Changes to a minibinder against signal recognition particle 19 kDa protein

The target was the signal recognition particle 19 kDa protein of Methanosphaera stadtmanae.

Target sequence: MKTIIWPTYINSEHSRGEGRKLSLEESVEEPKIREISQSLKKLKIQYVVEHNKSYPGSWWEKSGRVVVEQEDMTKLELLRAIAKNIKNSRNN

Starting binder sequence: SRATRRYLRQLAKDIRTLISKVEKSENRAERERLRSIFLDFLQTQDYETPENRAYAEEAIRILRASEGKSKEELKAALRAYLEKVENA

In silico complex, binder last:
Amino acid sequence: MKTIIWPTYINSEHSRGEGRKLSLEESVEEPKIREISQSLKKLKIQYVVEHNKSYPGSWWEKSGRVVVEQEDMTKLELLRAIAKNIKNSRNN
Amino acid sequence: SRATRRYLRQLAKDIRTLISKVEKSENRAERERLRSIFLDFLQTQDYETPENRAYAEEAIRILRASEGKSKEELKAALRAYLEKVENA
Repeated sequence: MKTIIWPTYINSEHSRGEGRKLSLEESVEEPKIREISQSLKKLKIQYVVEHNKSYPGSWWEKSGRVVVEQEDMTKLELLRAIAKNIKNSRNN
Repeated sequence: SRATRRYLRQLAKDIRTLISKVEKSENRAERERLRSIFLDFLQTQDYETPENRAYAEEAIRILRASEGKSKEELKAALRAYLEKVENA
């Protein structure tokens, strides 16, 4: 099953109206596409990066997006796992 | 249709944001960069229906015709189209 992951979904600098899907506490400040893809690689989840896509409500950021294929997690569970891995990676 | 109404609400919001950023721009180069980025955004979107694409293509034509125009000319063209989108 294909799931689209936008950086804004887990970005603590964005409001829920701007697309954030996690609580501020669960979110990450300015997550990068590379951090998302590295998290997915660590989770052994197949993904494709689409660098030229922009989130409608924040088109000026030119964020890109990640397309994910997996069936083991809900979208929300996946976003939480990604955000947790990014936080862990930033702390070493 | 519901898909078109949803898209038009989002398009209107994005056009309002562009107008605001153009208003706040300090020079022609910044204004042209904003125009170009929004044009590229519209050209790379996935459109759910032919009607959604048609609205986006009209916006694309307006943005292309506005290349090199003054701040006020660009804002006026965008506002005129925004009104059409909001009344559709």

All structures and effects on binding were computed, not measured.

The first variant had tyrosine in place of Arg16, a residue in the binder's first helix with no steady target contact. The change was predicted to be neutral and was not kept. Tyrosine did not engage the target either. Among shifts elsewhere, binder Leu34 met target Trp59, and target Lys62 exchanged packing against binder Ile37 for a salt bridge with binder Asp40.

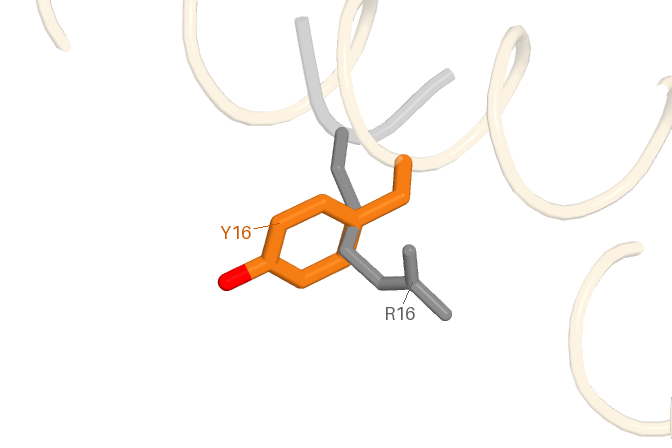
Tyrosine (orange, new) in place of Arg16 (gray, old), with no target residue (otherwise blue) near enough to draw. Here and below, any dashes link polar atoms that lie close in one sampled model; some don't hold up in repeat predictions, and the text doesn't count them.

Tryptophan was put in place of Phe41, which lay in the binder's second helix against target Ser54, Pro56 and Trp59. The model made this variant far less likely to bind, and it was dropped. It could not be placed reliably on the target, possibly because the larger ring did not fit the space that phenylalanine filled.

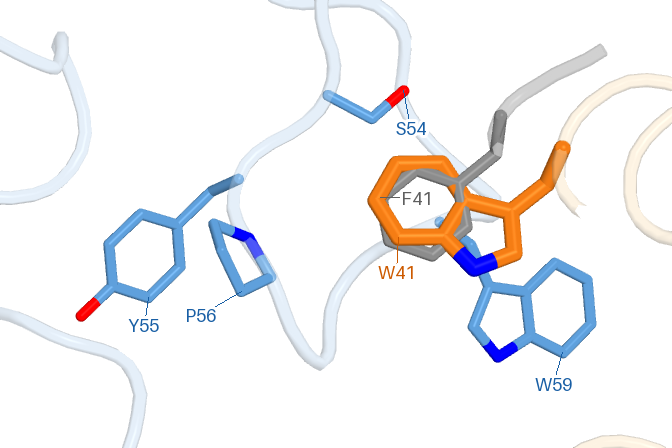
Tryptophan in place of Phe41, with target Ser54, Tyr55, Pro56 and Trp59.

In the same helix, arginine was tried in place of Ile37, which rested on target Trp59 and Lys62. This was predicted to be damaging, so isoleucine stayed. No dependable model of the complex emerged. Trading a nonpolar side chain for a positive one may have both spoiled the packing on Trp59 and repelled Lys62.

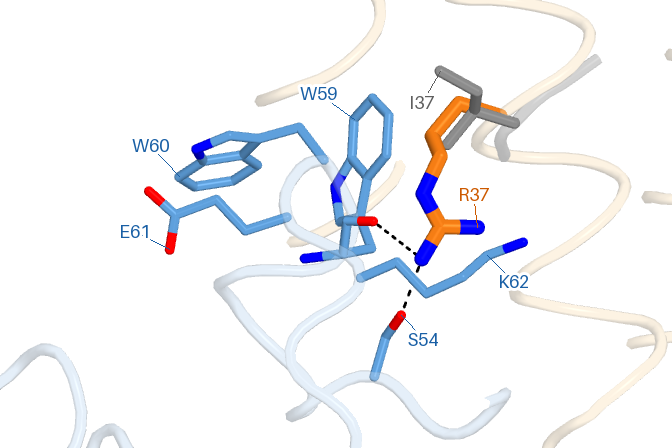
Arginine in place of Ile37, with target Ser54, Trp59, Trp60, Glu61 and Lys62.

The next variant had serine in place of Gln45, a binder loop residue that grazed target Pro56. It was expected to be a stronger binder and became the parent sequence. Serine only brushed target Lys53, but neighboring binder Thr44 now packed against target Asn52. The smaller side chain may have let the end of the second helix settle closer.

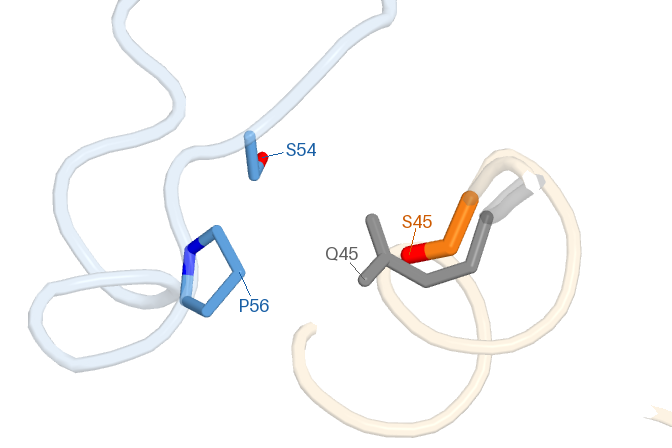
Serine in place of Gln45, with target Ser54 and Pro56.

Valine went in place of Lys21, whose long side chain reached from the binder's first helix across target Trp59 and Trp60. The change was predicted to be tolerated, without benefit, and was not carried forward. Valine reached only Trp59. Binder Thr17 gained contact with Trp59, and binder Asp40 and Thr44 with target Lys62, while binder Ile37 left Lys62 and Thr44 left target Asn52. These gains and losses may have cancelled.

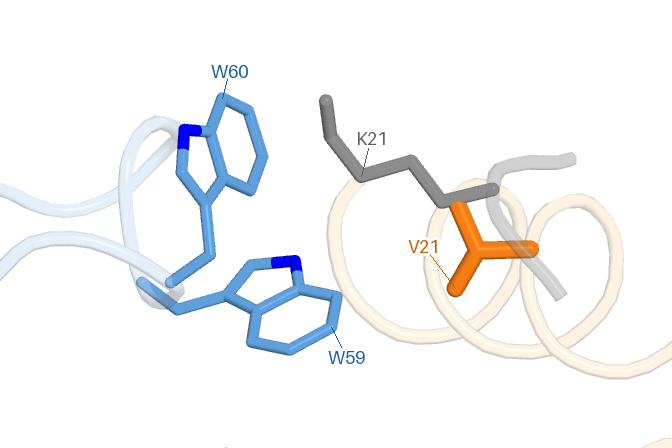
Valine in place of Lys21, with target Trp59 and Trp60.

Also in the first helix, proline was tried in place of Asp14, which hydrogen-bonded to the backbone of target Gly57 and lay against target Trp59. By the model, this variant was about as likely to bind as the parent sequence, which was retained. Proline packed against target Pro56, and its backbone hydrogen-bonded to Trp59. Other contacts were rearranged: binder Lys13, for example, bonded to the backbone of target Gly17, while binder Gln10 lost Pro56. The new arrangement seemed to be an even trade.

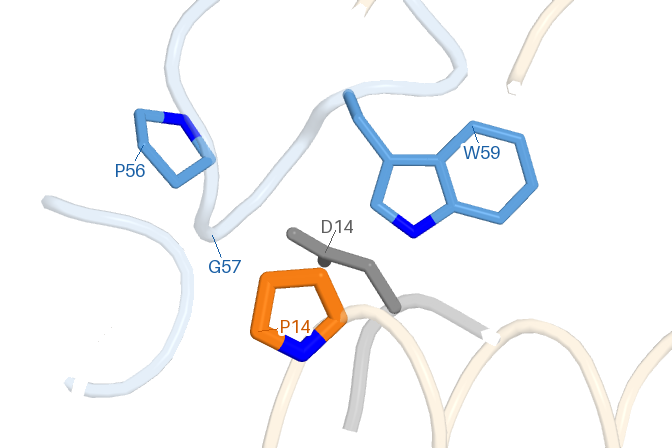
Proline in place of Asp14, with target Pro56, Gly57 and Trp59.

Another variant carried tyrosine in place of Asp46, the binder loop residue that formed salt bridges with target Lys53 and Arg65. A much weaker binder was expected, and the change was discarded. The model found no trustworthy bound arrangement. A bulky, uncharged ring probably could not stand in for a carboxylate at this positive patch.

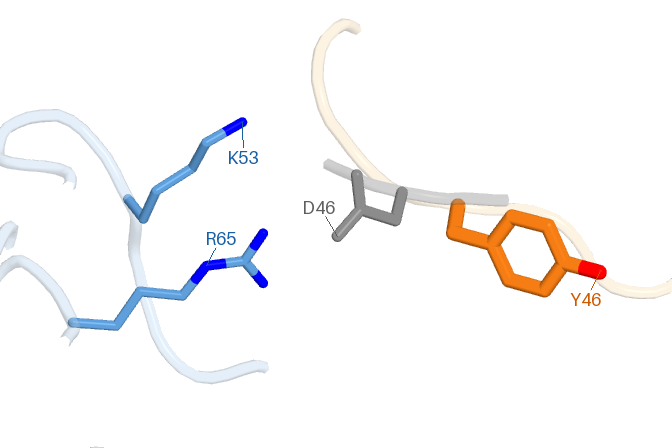
Tyrosine in place of Asp46, with target Lys53 and Arg65.

Leucine was put in place of Gln10, which leaned on target Pro56 from the binder's first helix. The prediction was strongly deleterious, and glutamine was kept. The variant's position on the target was uncertain, leaving no contacts to explain the result. Leucine often packs well against proline, so glutamine's shape or polar amide may have mattered here.

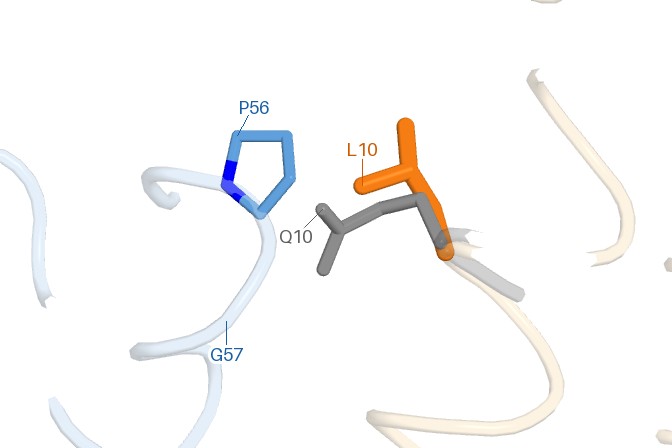
Leucine in place of Gln10, with target Pro56 and Gly57.

At the end of the binder's second helix, asparagine went in place of Thr44. Threonine had packed against target Asn52 and hydrogen-bonded to that residue's backbone, while its own backbone bonded to target Lys53. The change was predicted to be advantageous and joined Ser45 in the parent sequence. Asparagine preserved the packing and the bond to Lys53, but not the bond to the Asn52 backbone. Its small amide may have suited this polar edge, though the contacts showed no clear reason for the gain.

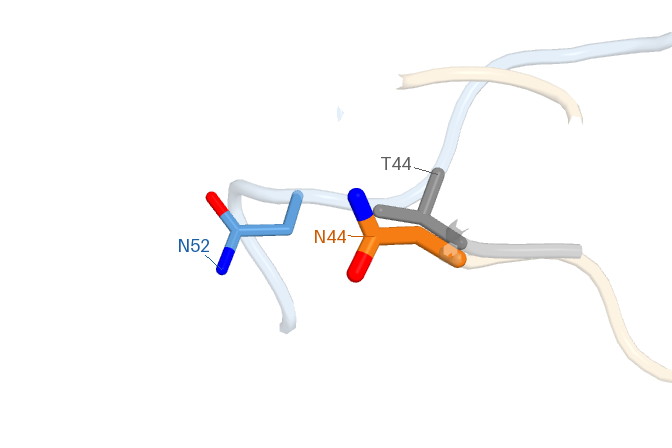
Asparagine in place of Thr44, with target Asn52.

Methionine was then tried in place of binder Asp14, which still bonded to the backbone of target Gly57 and touched target Trp59. This variant was less likely to bind, by the model, and was set aside. Methionine lay against target Pro56 and Trp59, and binder Thr17 also reached Trp59, but the hydrogen bond was gone. Since proline had supplied a substitute bond and methionine had not, extra packing alone was perhaps insufficient.

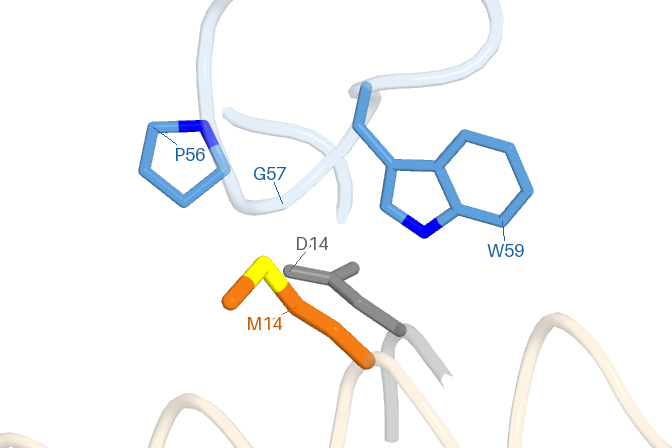
Methionine in place of Asp14, with target Pro56, Gly57 and Trp59.

The next change put serine in place of binder Gln10, the residue resting on target Pro56. It was predicted to be highly damaging and was not adopted. Serine scarcely reached Pro56, binder Asp14 lost its bond to target Gly57, and binder Lys21 came off target Trp59. Taken with leucine, this suggested that glutamine's reach and polarity together helped seat the first helix.

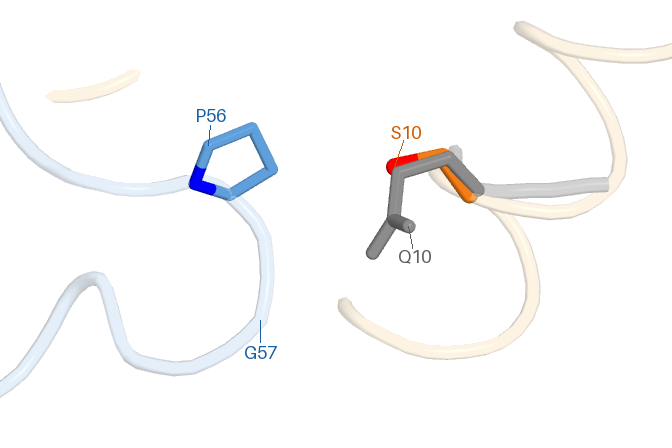
Serine in place of Gln10, with target Pro56 and Gly57.

In the binder's fourth helix, alanine went in place of Leu82, which had no lasting contact with the target. The model predicted a beneficial effect, and Ala82 entered the parent sequence alongside Asn44 and Ser45. Alanine made no steady contact either, so the interface did not explain the gain. An indirect effect on helix packing was one possibility.

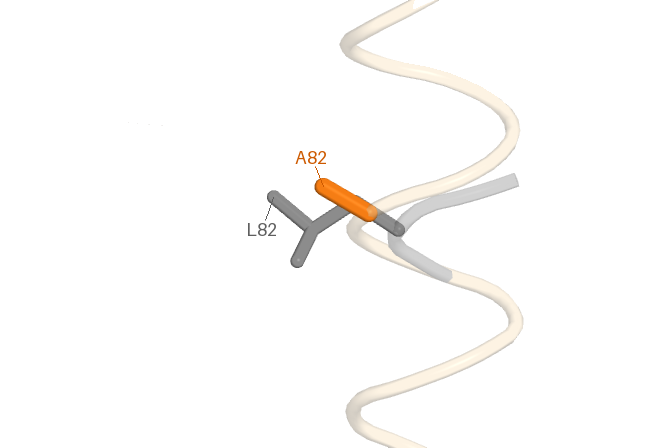
Alanine in place of Leu82, with no target residue near enough to draw.

Glutamine was tried in place of the binder's own Asn52, a third-helix residue that did not engage the target. The change was predicted to be neutral, and the parent sequence stood. Glutamine likewise stayed off the target, and a similar amide outside the interface presumably altered little.

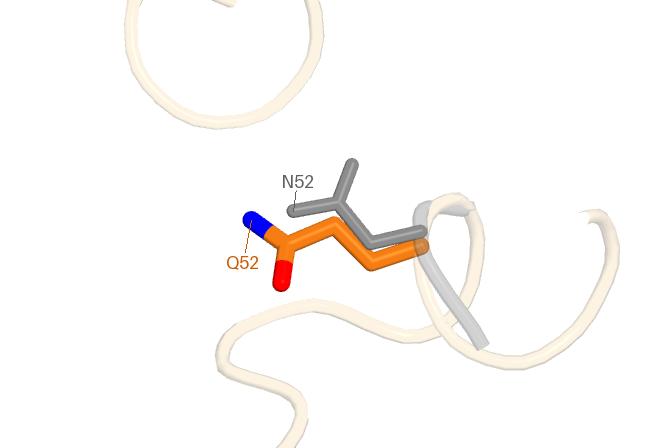
Glutamine in place of binder Asn52, with no target residue near enough to draw.

Arginine was put in place of binder Asn44. In the current parent sequence, this asparagine both packed against and hydrogen-bonded to target Asn52, and its backbone bonded to target Lys53. The variant was expected to be a far weaker binder and was dropped. Arginine held the packing and the backbone bond but lost the hydrogen bond to Asn52. Unlike threonine and asparagine, it also brought bulk and positive charge near Lys53, which may have been the greater cost.

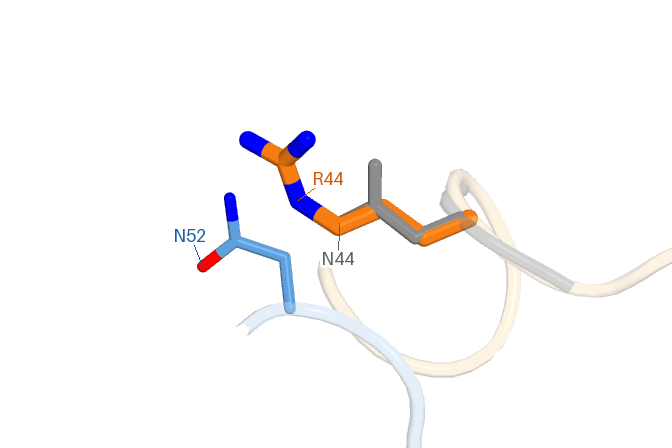
Arginine in place of Asn44, with target Asn52.

The best design had asparagine in place of Thr44, serine in place of Gln45 and alanine in place of Leu82. By the model, it was far more likely to bind than the starting design, and its interface was predicted with confidence.

Final binder sequence: SRATRRYLRQLAKDIRTLISKVEKSENRAERERLRSIFLDFLQNSDYETPENRAYAEEAIRILRASEGKSKEELKAALRAYAEKVENA

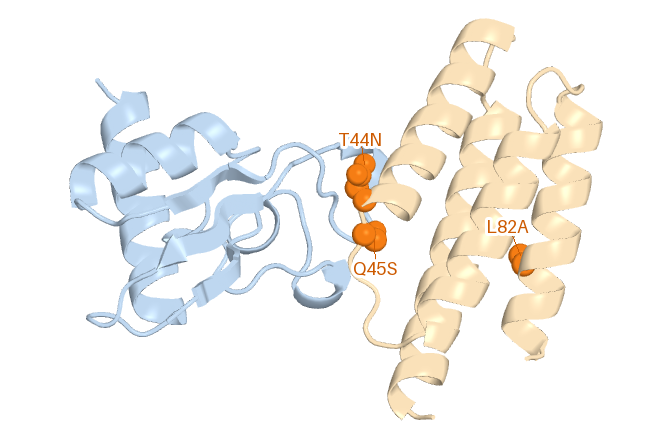
The final complex, with the target pale blue, the binder pale orange and the changed side chains Asn44, Ser45 and Ala82 as orange spheres.

The predictions favored a binder that surrounded target Trp59 with nonpolar side chains: Leu18, Ile37, Phe38 and Phe41, the last also covering target Ser54 and Pro56. Along the binder's first helix, they favored glutamine at position 10 against Pro56 and a residue at 14 that both packed and hydrogen-bonded. Binder Thr17 and Lys21 covered target Trp60, although valine was tolerated at 21. Around the end of the second helix, the preferences were asparagine at 44 beside target Asn52, a small serine at 45, and a negative charge at 46 facing target Lys53 and Arg65. Away from the interface, alanine was preferred to leucine at 82.

The binder changes to avoid, by these predictions, were arginine at 37 or 44, a larger ring at 41, tyrosine at 46, leucine or serine at 10, and methionine at 14.